A minibinder against a DUF3173 family protein from Lactococcus lactis

The surface that the binder covers on this Lactococcus lactis DUF3173 family protein is assembled from helices, strands and loops. It presents a run of phenylalanine and tyrosine rings, together with a loop bearing serines and an arginine. All structures here are predicted, and every verdict on binding is computed from their interfaces rather than measured.

Target sequence: MKVITKEEIIAQTGISKSVASRVIREGKQEMVKRGYPFYSSKRLSFCPLDIVNDMLGLDLKGLEYNALKSIS

Starting binder, 88 residues: SFEDSLSPEQKKYWKKIKKWYEVAKKAKGNREKRLKAAKKILKLLIKLKLPGYEPVAPILVILEHAEGEDQKSIINASEDYVESLENQ

The predicted pose of the binder on its target:
Amino acid sequence: MKVITKEEIIAQTGISKSVASRVIREGKQEMVKRGYPFYSSKRLSFCPLDIVNDMLGLDLKGLEYNALKSIS
Amino acid sequence: SFEDSLSPEQKKYWKKIKKWYEVAKKAKGNREKRLKAAKKILKLLIKLKLPGYEPVAPILVILEHAEGEDQKSIINASEDYVESLENQ
């Protein structure tokens, strides 16, 4: 799963800090609505990249992590 | 209560999560100790398998590689999530 931070959104788009913060907050709220309550933390600075790209209509780059090998 | 809804196996993991949460809270200002506790909490949350737990696995992978503010964010989030469960 790829994720993105507010700082990365600003760096790739040049949008304002306040707009980028709102995008992250709303993307995290969408994850909570989908049944993933870990994203309810206000101090979590990540949001799934796909949600951000859908919200903005863009194709931004994010961080990719392969999390699935030994944990589940 | 939240704890009453858990199976005996889940209660075992939850007790360990609360123990590591207390370690993290007592370690205010000690990033290394809070990081160790956060990793334990996330690993135990994956074993606990509450509904919607699946995104915790990729977040743990991020934490294992993260530095600086990214690392701090996940440490903070692990503590916030335990607090939210305790308040249910």

At the outset, the binder's third helix lies along target Tyr36, Phe38, Tyr39, Phe46 and Tyr65. Its fourth helix follows the target loop from Ser41 to Phe46 and also meets Phe38, as does its second helix. Each round makes one change to the reference, the best design up to that point, and only a change that improves on it is carried forward.

Round 1 makes the change Leu60Trp in the third helix, and the predicted effect is negative. Neither leucine nor tryptophan keeps a steady contact with the target. Nearby, binder Ile59 gains target Phe46 while binder Ile62 loses target Val3, so the bulky ring may act indirectly, by shifting how the helix sits.

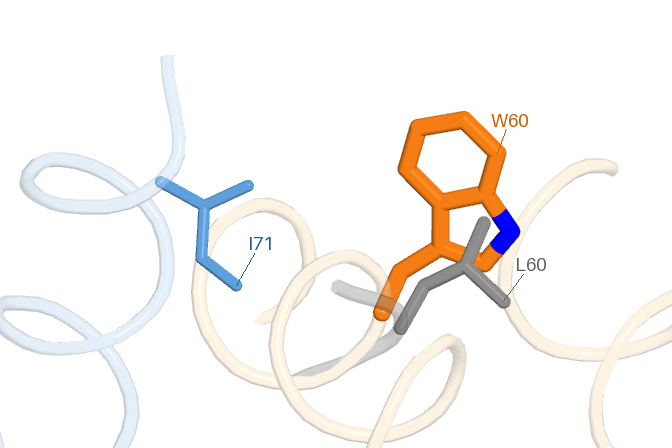
Leu60Trp is shown with target Ile71, with the old side chain in gray, the new one in orange and the target residue in blue. In every panel, a dashed line is a polar contact in that particular model; the discussion ignores those that don't recur across predictions.

With His65Ile, further along the same helix, the modelled interaction gets weaker. Histidine only grazes target Tyr65, whereas isoleucine rests against it. Binder Ile59 also gains target Tyr39, and binder Asp70 loses target Phe46. These contacts do not readily explain the decline.

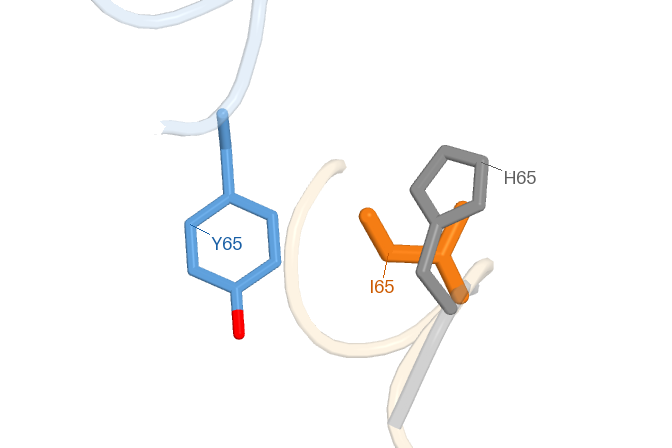
His65Ile is shown with target Tyr65.

Gly52Trp, in a binder loop, is strongly disfavored by the calculation. Glycine lies at the fringe of target Gly35, Tyr36 and Pro37, and tryptophan merely brushes Gly35. Contacts shift as far away as the fourth helix. The loop may need the flexibility or small size of glycine to position the neighboring helices.

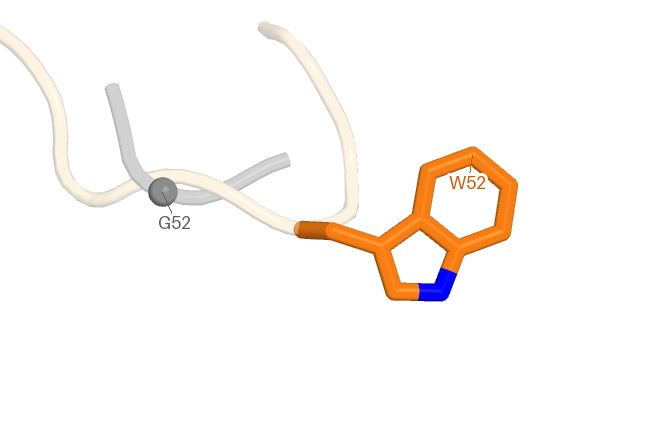
Gly52Trp is shown with the old binder laid onto the new pose and no target residue near enough to draw.

Round 4 introduces Ala77Glu in the fourth helix, with a strongly negative predicted effect. The alanine methyl nestles against target Phe38 and Leu44, while the glutamate variant cannot be placed on the target with confidence. A longer, charged side chain probably finds neither room nor enough water in this nonpolar recess.

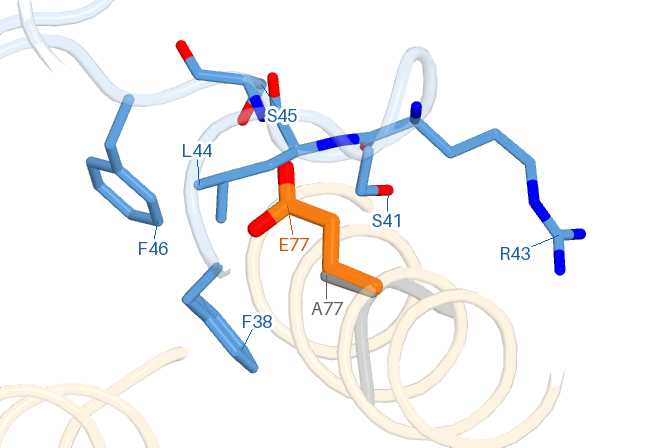
Ala77Glu is laid onto the earlier design's pose, among target Phe38, Ser41, Arg43, Leu44, Ser45 and Phe46.

The modelled interaction gets much weaker with Ile46Ser, in the second helix. Neither residue has a lasting target contact, yet binder Ile62 loses target Val3 and binder Asp70 loses target Phe46. Isoleucine plausibly helps hold the binder's own helices together, a task for which small, polar serine is poorly suited.

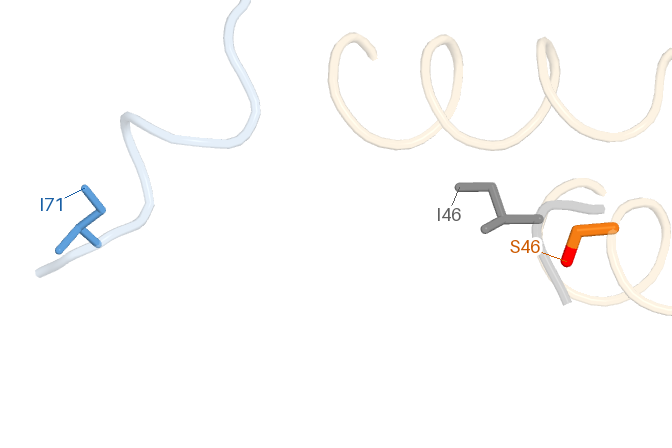
Ile46Ser is shown with target Ile71.

Pro58Lys, in the third helix, is favored by the calculation and enters the reference. Both residues lie against target Met1, so the differences appear elsewhere: binder Ile59 gains target Tyr39 and Phe46, while binder Asp70 loses Phe46. Proline constrains the backbone and lacks an amide hydrogen, and replacing it may let the helix settle better against the aromatic rings.

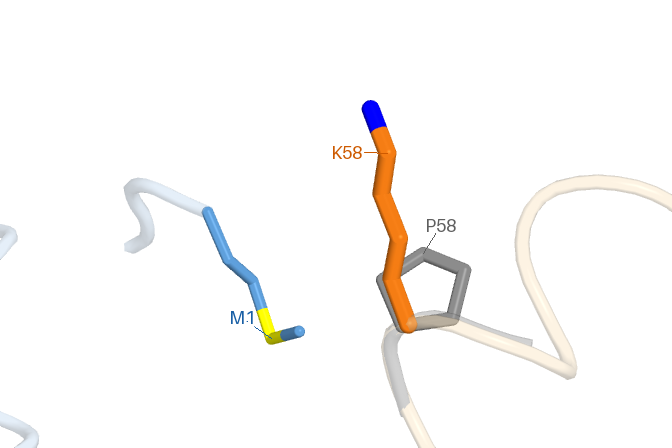
Pro58Lys is shown with target Met1, with the old binder laid onto the new pose.

Round 7 makes the change Pro55Glu, early in the third helix, and the predicted effect is positive. Glutamate retains proline's contacts with target Tyr36 and Tyr39, reaches Met31 and forms a hydrogen bond to Tyr39. Its methylene groups appear to supply nonpolar contact while its carboxylate accepts the bond. Elsewhere, binder Asn76 gains a backbone hydrogen bond with target Arg43, while binder Ile59 and Ile62 lose target Tyr39 and Val3, respectively. The reference now carries Pro55Glu + Pro58Lys.

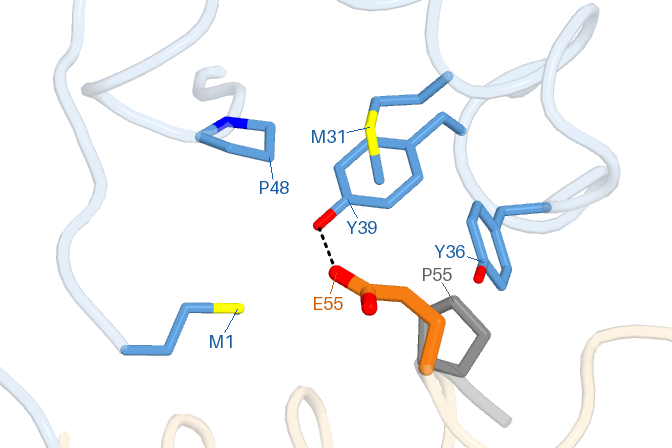
Pro55Glu is shown among target Met1, Met31, Tyr36, Tyr39 and Pro48.

Ala77Ile is heavily disfavored by the calculation. Alanine's fit against target Phe38 and Leu44 again gives way to a complex with no reliable arrangement. Since a nonpolar replacement fares as badly as a charged one, size is the likely constraint at this position.

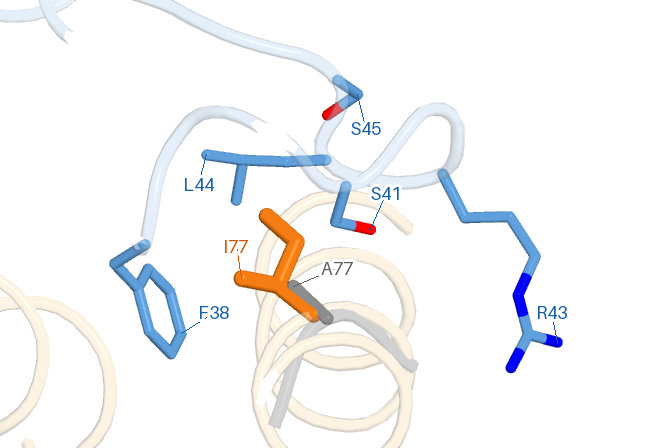
Ala77Ile is laid onto the earlier design's pose, among target Phe38, Ser41, Arg43, Leu44 and Ser45.

With Ile62Gln, in the third helix, the modelled interaction gets weaker. Isoleucine sits among target Met1, Phe46 and Tyr65, whereas glutamine keeps only a glancing contact with Tyr65. A polar amide seems a poor substitute for a branched hydrocarbon on this greasy patch.

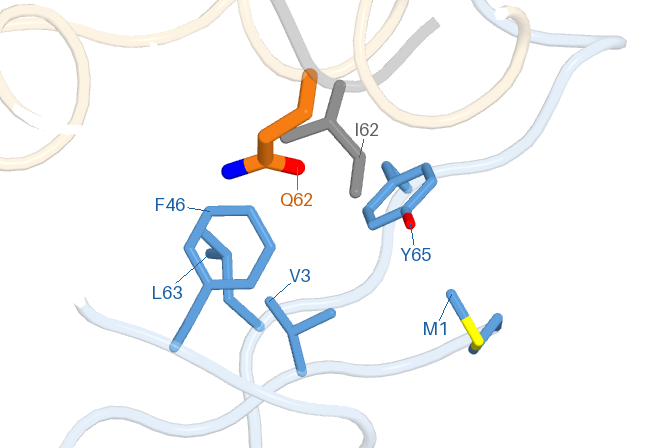
Ile62Gln is shown among target Met1, Val3, Phe46, Leu63 and Tyr65.

Round 10 lengthens a fourth-helix side chain by one methylene with Asp80Glu, and the predicted effect is strongly negative. Aspartate forms a hydrogen bond to target Ser41 and a salt bridge with Arg43. Glutamate keeps the Ser41 bond but trades the salt bridge for hydrogen bonds to the backbone of target Lys42 and Arg43. Binder Asn76 also loses its backbone bond with Arg43, and binder Ser73 fits less closely to target Ser45. The extra reach apparently upsets the polar network, even though the charge is unchanged.

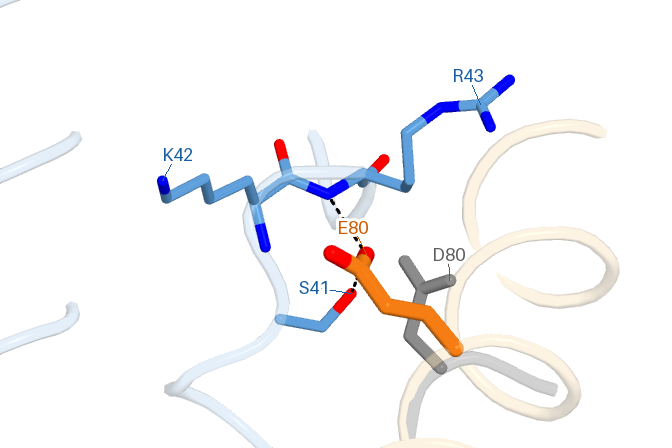
Asp80Glu is shown with target Ser41, Lys42 and Arg43.

The charge reversal Glu55Arg is disfavored by the calculation. Arginine still lies against target Met31 and Tyr36 but gives up both the close contact and the hydrogen bond with Tyr39. Its guanidinium group cannot accept a hydrogen bond as a carboxylate does, which may account for the loss.

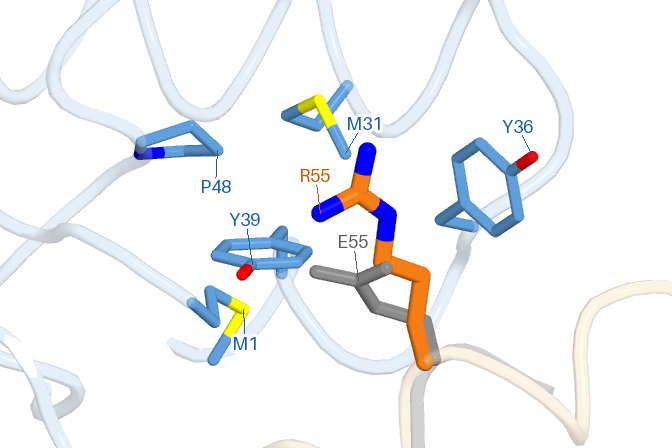
Glu55Arg is shown among target Met1, Met31, Tyr36, Tyr39 and Pro48.

Leu42Glu, in the second helix, has a large negative predicted effect. Leucine helps cover target Phe38, and with glutamate the prediction no longer settles on a trustworthy complex. The likely cost is that of pressing a charge against a nonpolar ring with no partner to compensate it.

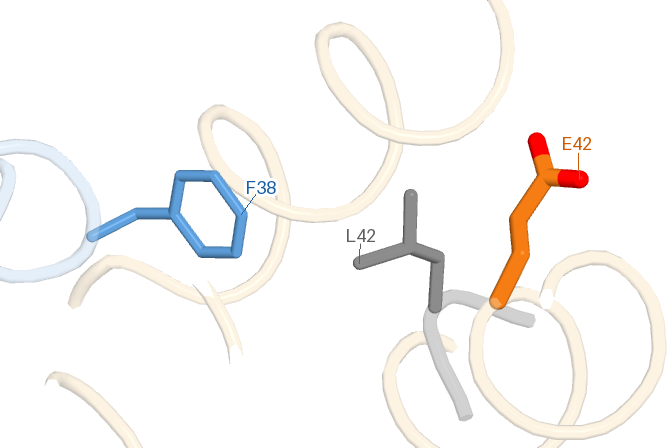
Leu42Glu is laid onto the earlier design's pose, beside target Phe38.

In round 13, Ser73Tyr in the fourth helix makes the modelled interaction much weaker. Serine lies against target Leu44 and Ser45, hydrogen bonding to both the backbone and side chain of Ser45. Tyrosine forfeits those bonds, although it adds contact with target Phe46 and a hydrogen bond to Glu7. Binder Glu79 gains a salt bridge with target Arg43, and binder Glu55 loses target Met31. The new contacts seem not to make up for the close fit of a small hydroxyl against the loop.

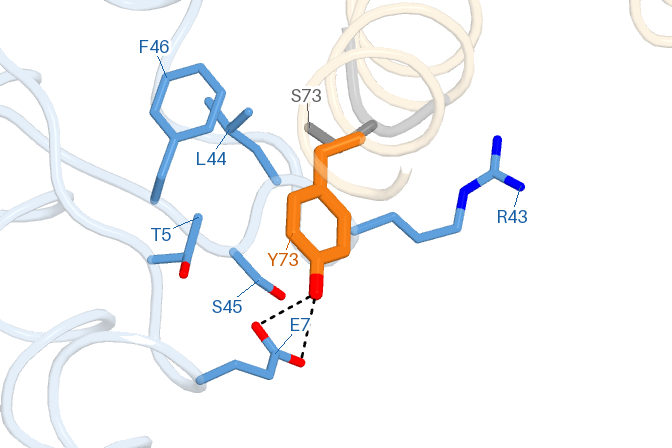
Ser73Tyr is shown among target Thr5, Glu7, Arg43, Leu44, Ser45 and Phe46.

For Asp70Val, early in the fourth helix, the predicted effect is positive. Aspartate in the reference forms a hydrogen bond to target Tyr65, while valine instead leans on target Phe46. Nonpolar contact with that ring appears to be worth more than the polar bond it replaces. The change joins Pro55Glu + Pro58Lys in the reference.

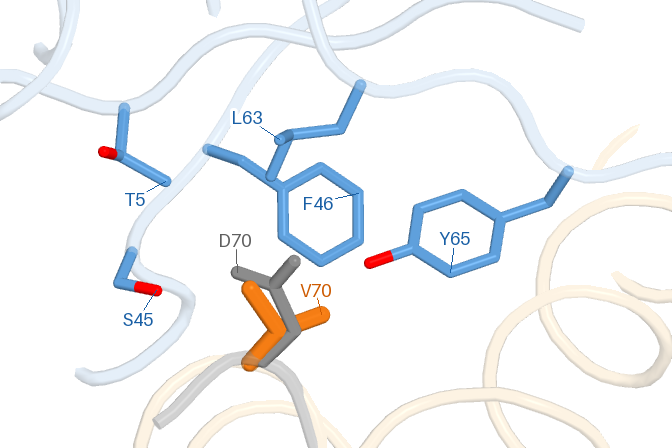
Asp70Val is shown among target Thr5, Ser45, Phe46, Leu63 and Tyr65.

Asn76Gln, in the same helix, is about neutral in the calculation and is not carried forward. Asparagine lies against target Arg43 and holds it by backbone and side-chain hydrogen bonds. Glutamine keeps the contact without the bonds, which suggests that they add little here, perhaps because water can satisfy the same groups.

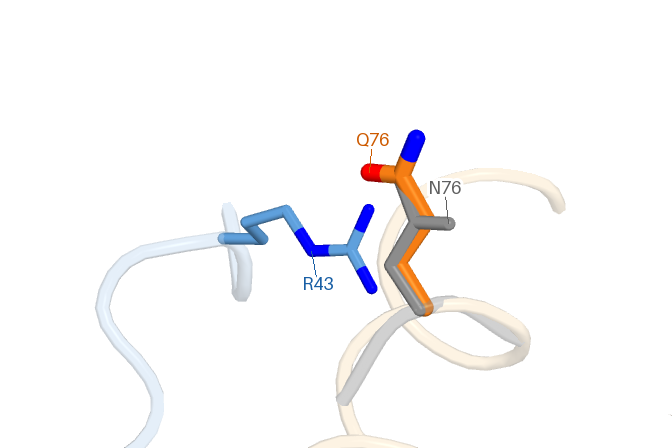
Asn76Gln is shown with target Arg43.

Round 16 makes the change Val70Ala, and the modelled interaction gets weaker. Valine rests on target Phe46, whereas alanine only skims Phe46 and Tyr65. Elsewhere, binder His65 gains a hydrogen bond to the backbone of target Asn66, and binder Val61 loses target Ala67. The result suggests that valine contributes through its nonpolar bulk, beyond simply removing aspartate's charge.

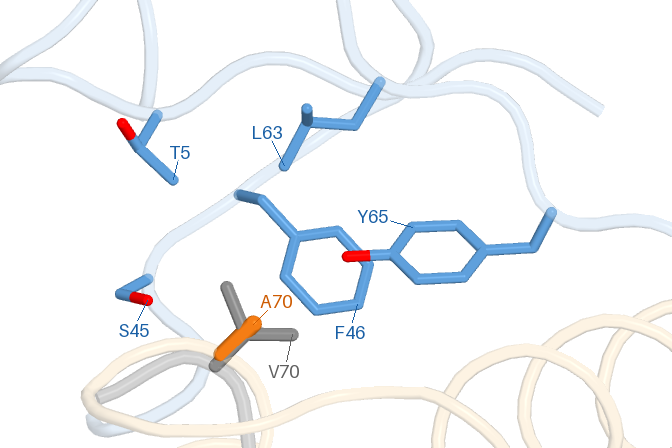
Val70Ala is shown among target Thr5, Ser45, Phe46, Leu63 and Tyr65.

Glu55Phe is strongly disfavored by the calculation. Phenylalanine keeps contact with target Met31, Tyr36 and Tyr39 and adds Met1, but the hydrogen bond to Tyr39 disappears and binder Val56 loses target Phe38. Proline, arginine and phenylalanine all lack that bond and all trail glutamate, which points to its value. The rigid ring may also push the neighboring valine out of place.

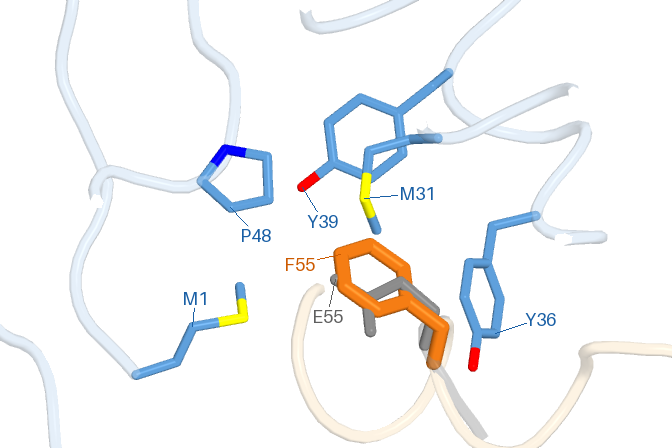
Glu55Phe is shown among target Met1, Met31, Tyr36, Tyr39 and Pro48.

The best design overall is Pro55Glu + Pro58Lys + Asp70Val. Its modelled interaction is much stronger than that of the starting binder, and its interface is predicted with confidence.

Final sequence: SFEDSLSPEQKKYWKKIKKWYEVAKKAKGNREKRLKAAKKILKLLIKLKLPGYEEVAKILVILEHAEGEVQKSIINASEDYVESLENQ

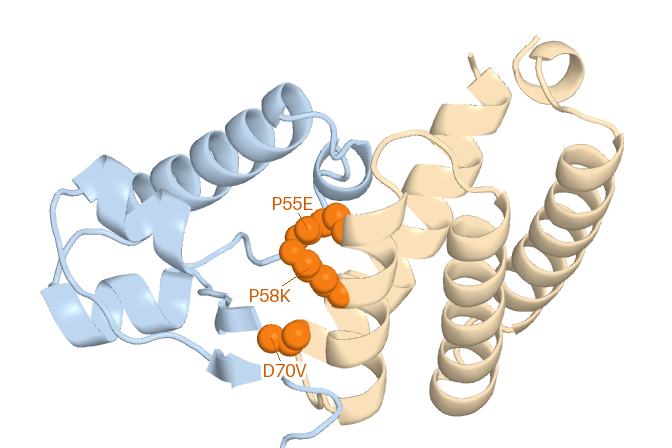
The whole final complex is shown with the target in pale blue, the binder in pale orange and the side chains that differ from the start as orange spheres.

On this target, the predictions favor nonpolar cover for Phe38 and Phe46. Binder Leu42, Val56, Ile59, Ala77 and Tyr81 surround the former, and Ile59, Ile62, Val70 and Ile74 the latter. Of these, the positions tested do best with an aliphatic side chain at 42 and 62, valine rather than aspartate or alanine at 70, and a residue as small as alanine at 77.

Beside that core, the predictions favor polar groups of the right length: binder Glu55 for target Tyr39, Ser73 for target Ser45, and Asp80 for target Ser41 and Arg43. Binder position 76 accepts either amide, and lysine is preferred to proline at 58. They argue against placing a charge or an amide on the nonpolar patches, enlarging binder residue 73, 77 or 80, and replacing binder His65 with isoleucine merely to add contact. They also favor keeping binder Ile46, Gly52 and Leu60, which hardly meet the target but may hold the binding surface in shape.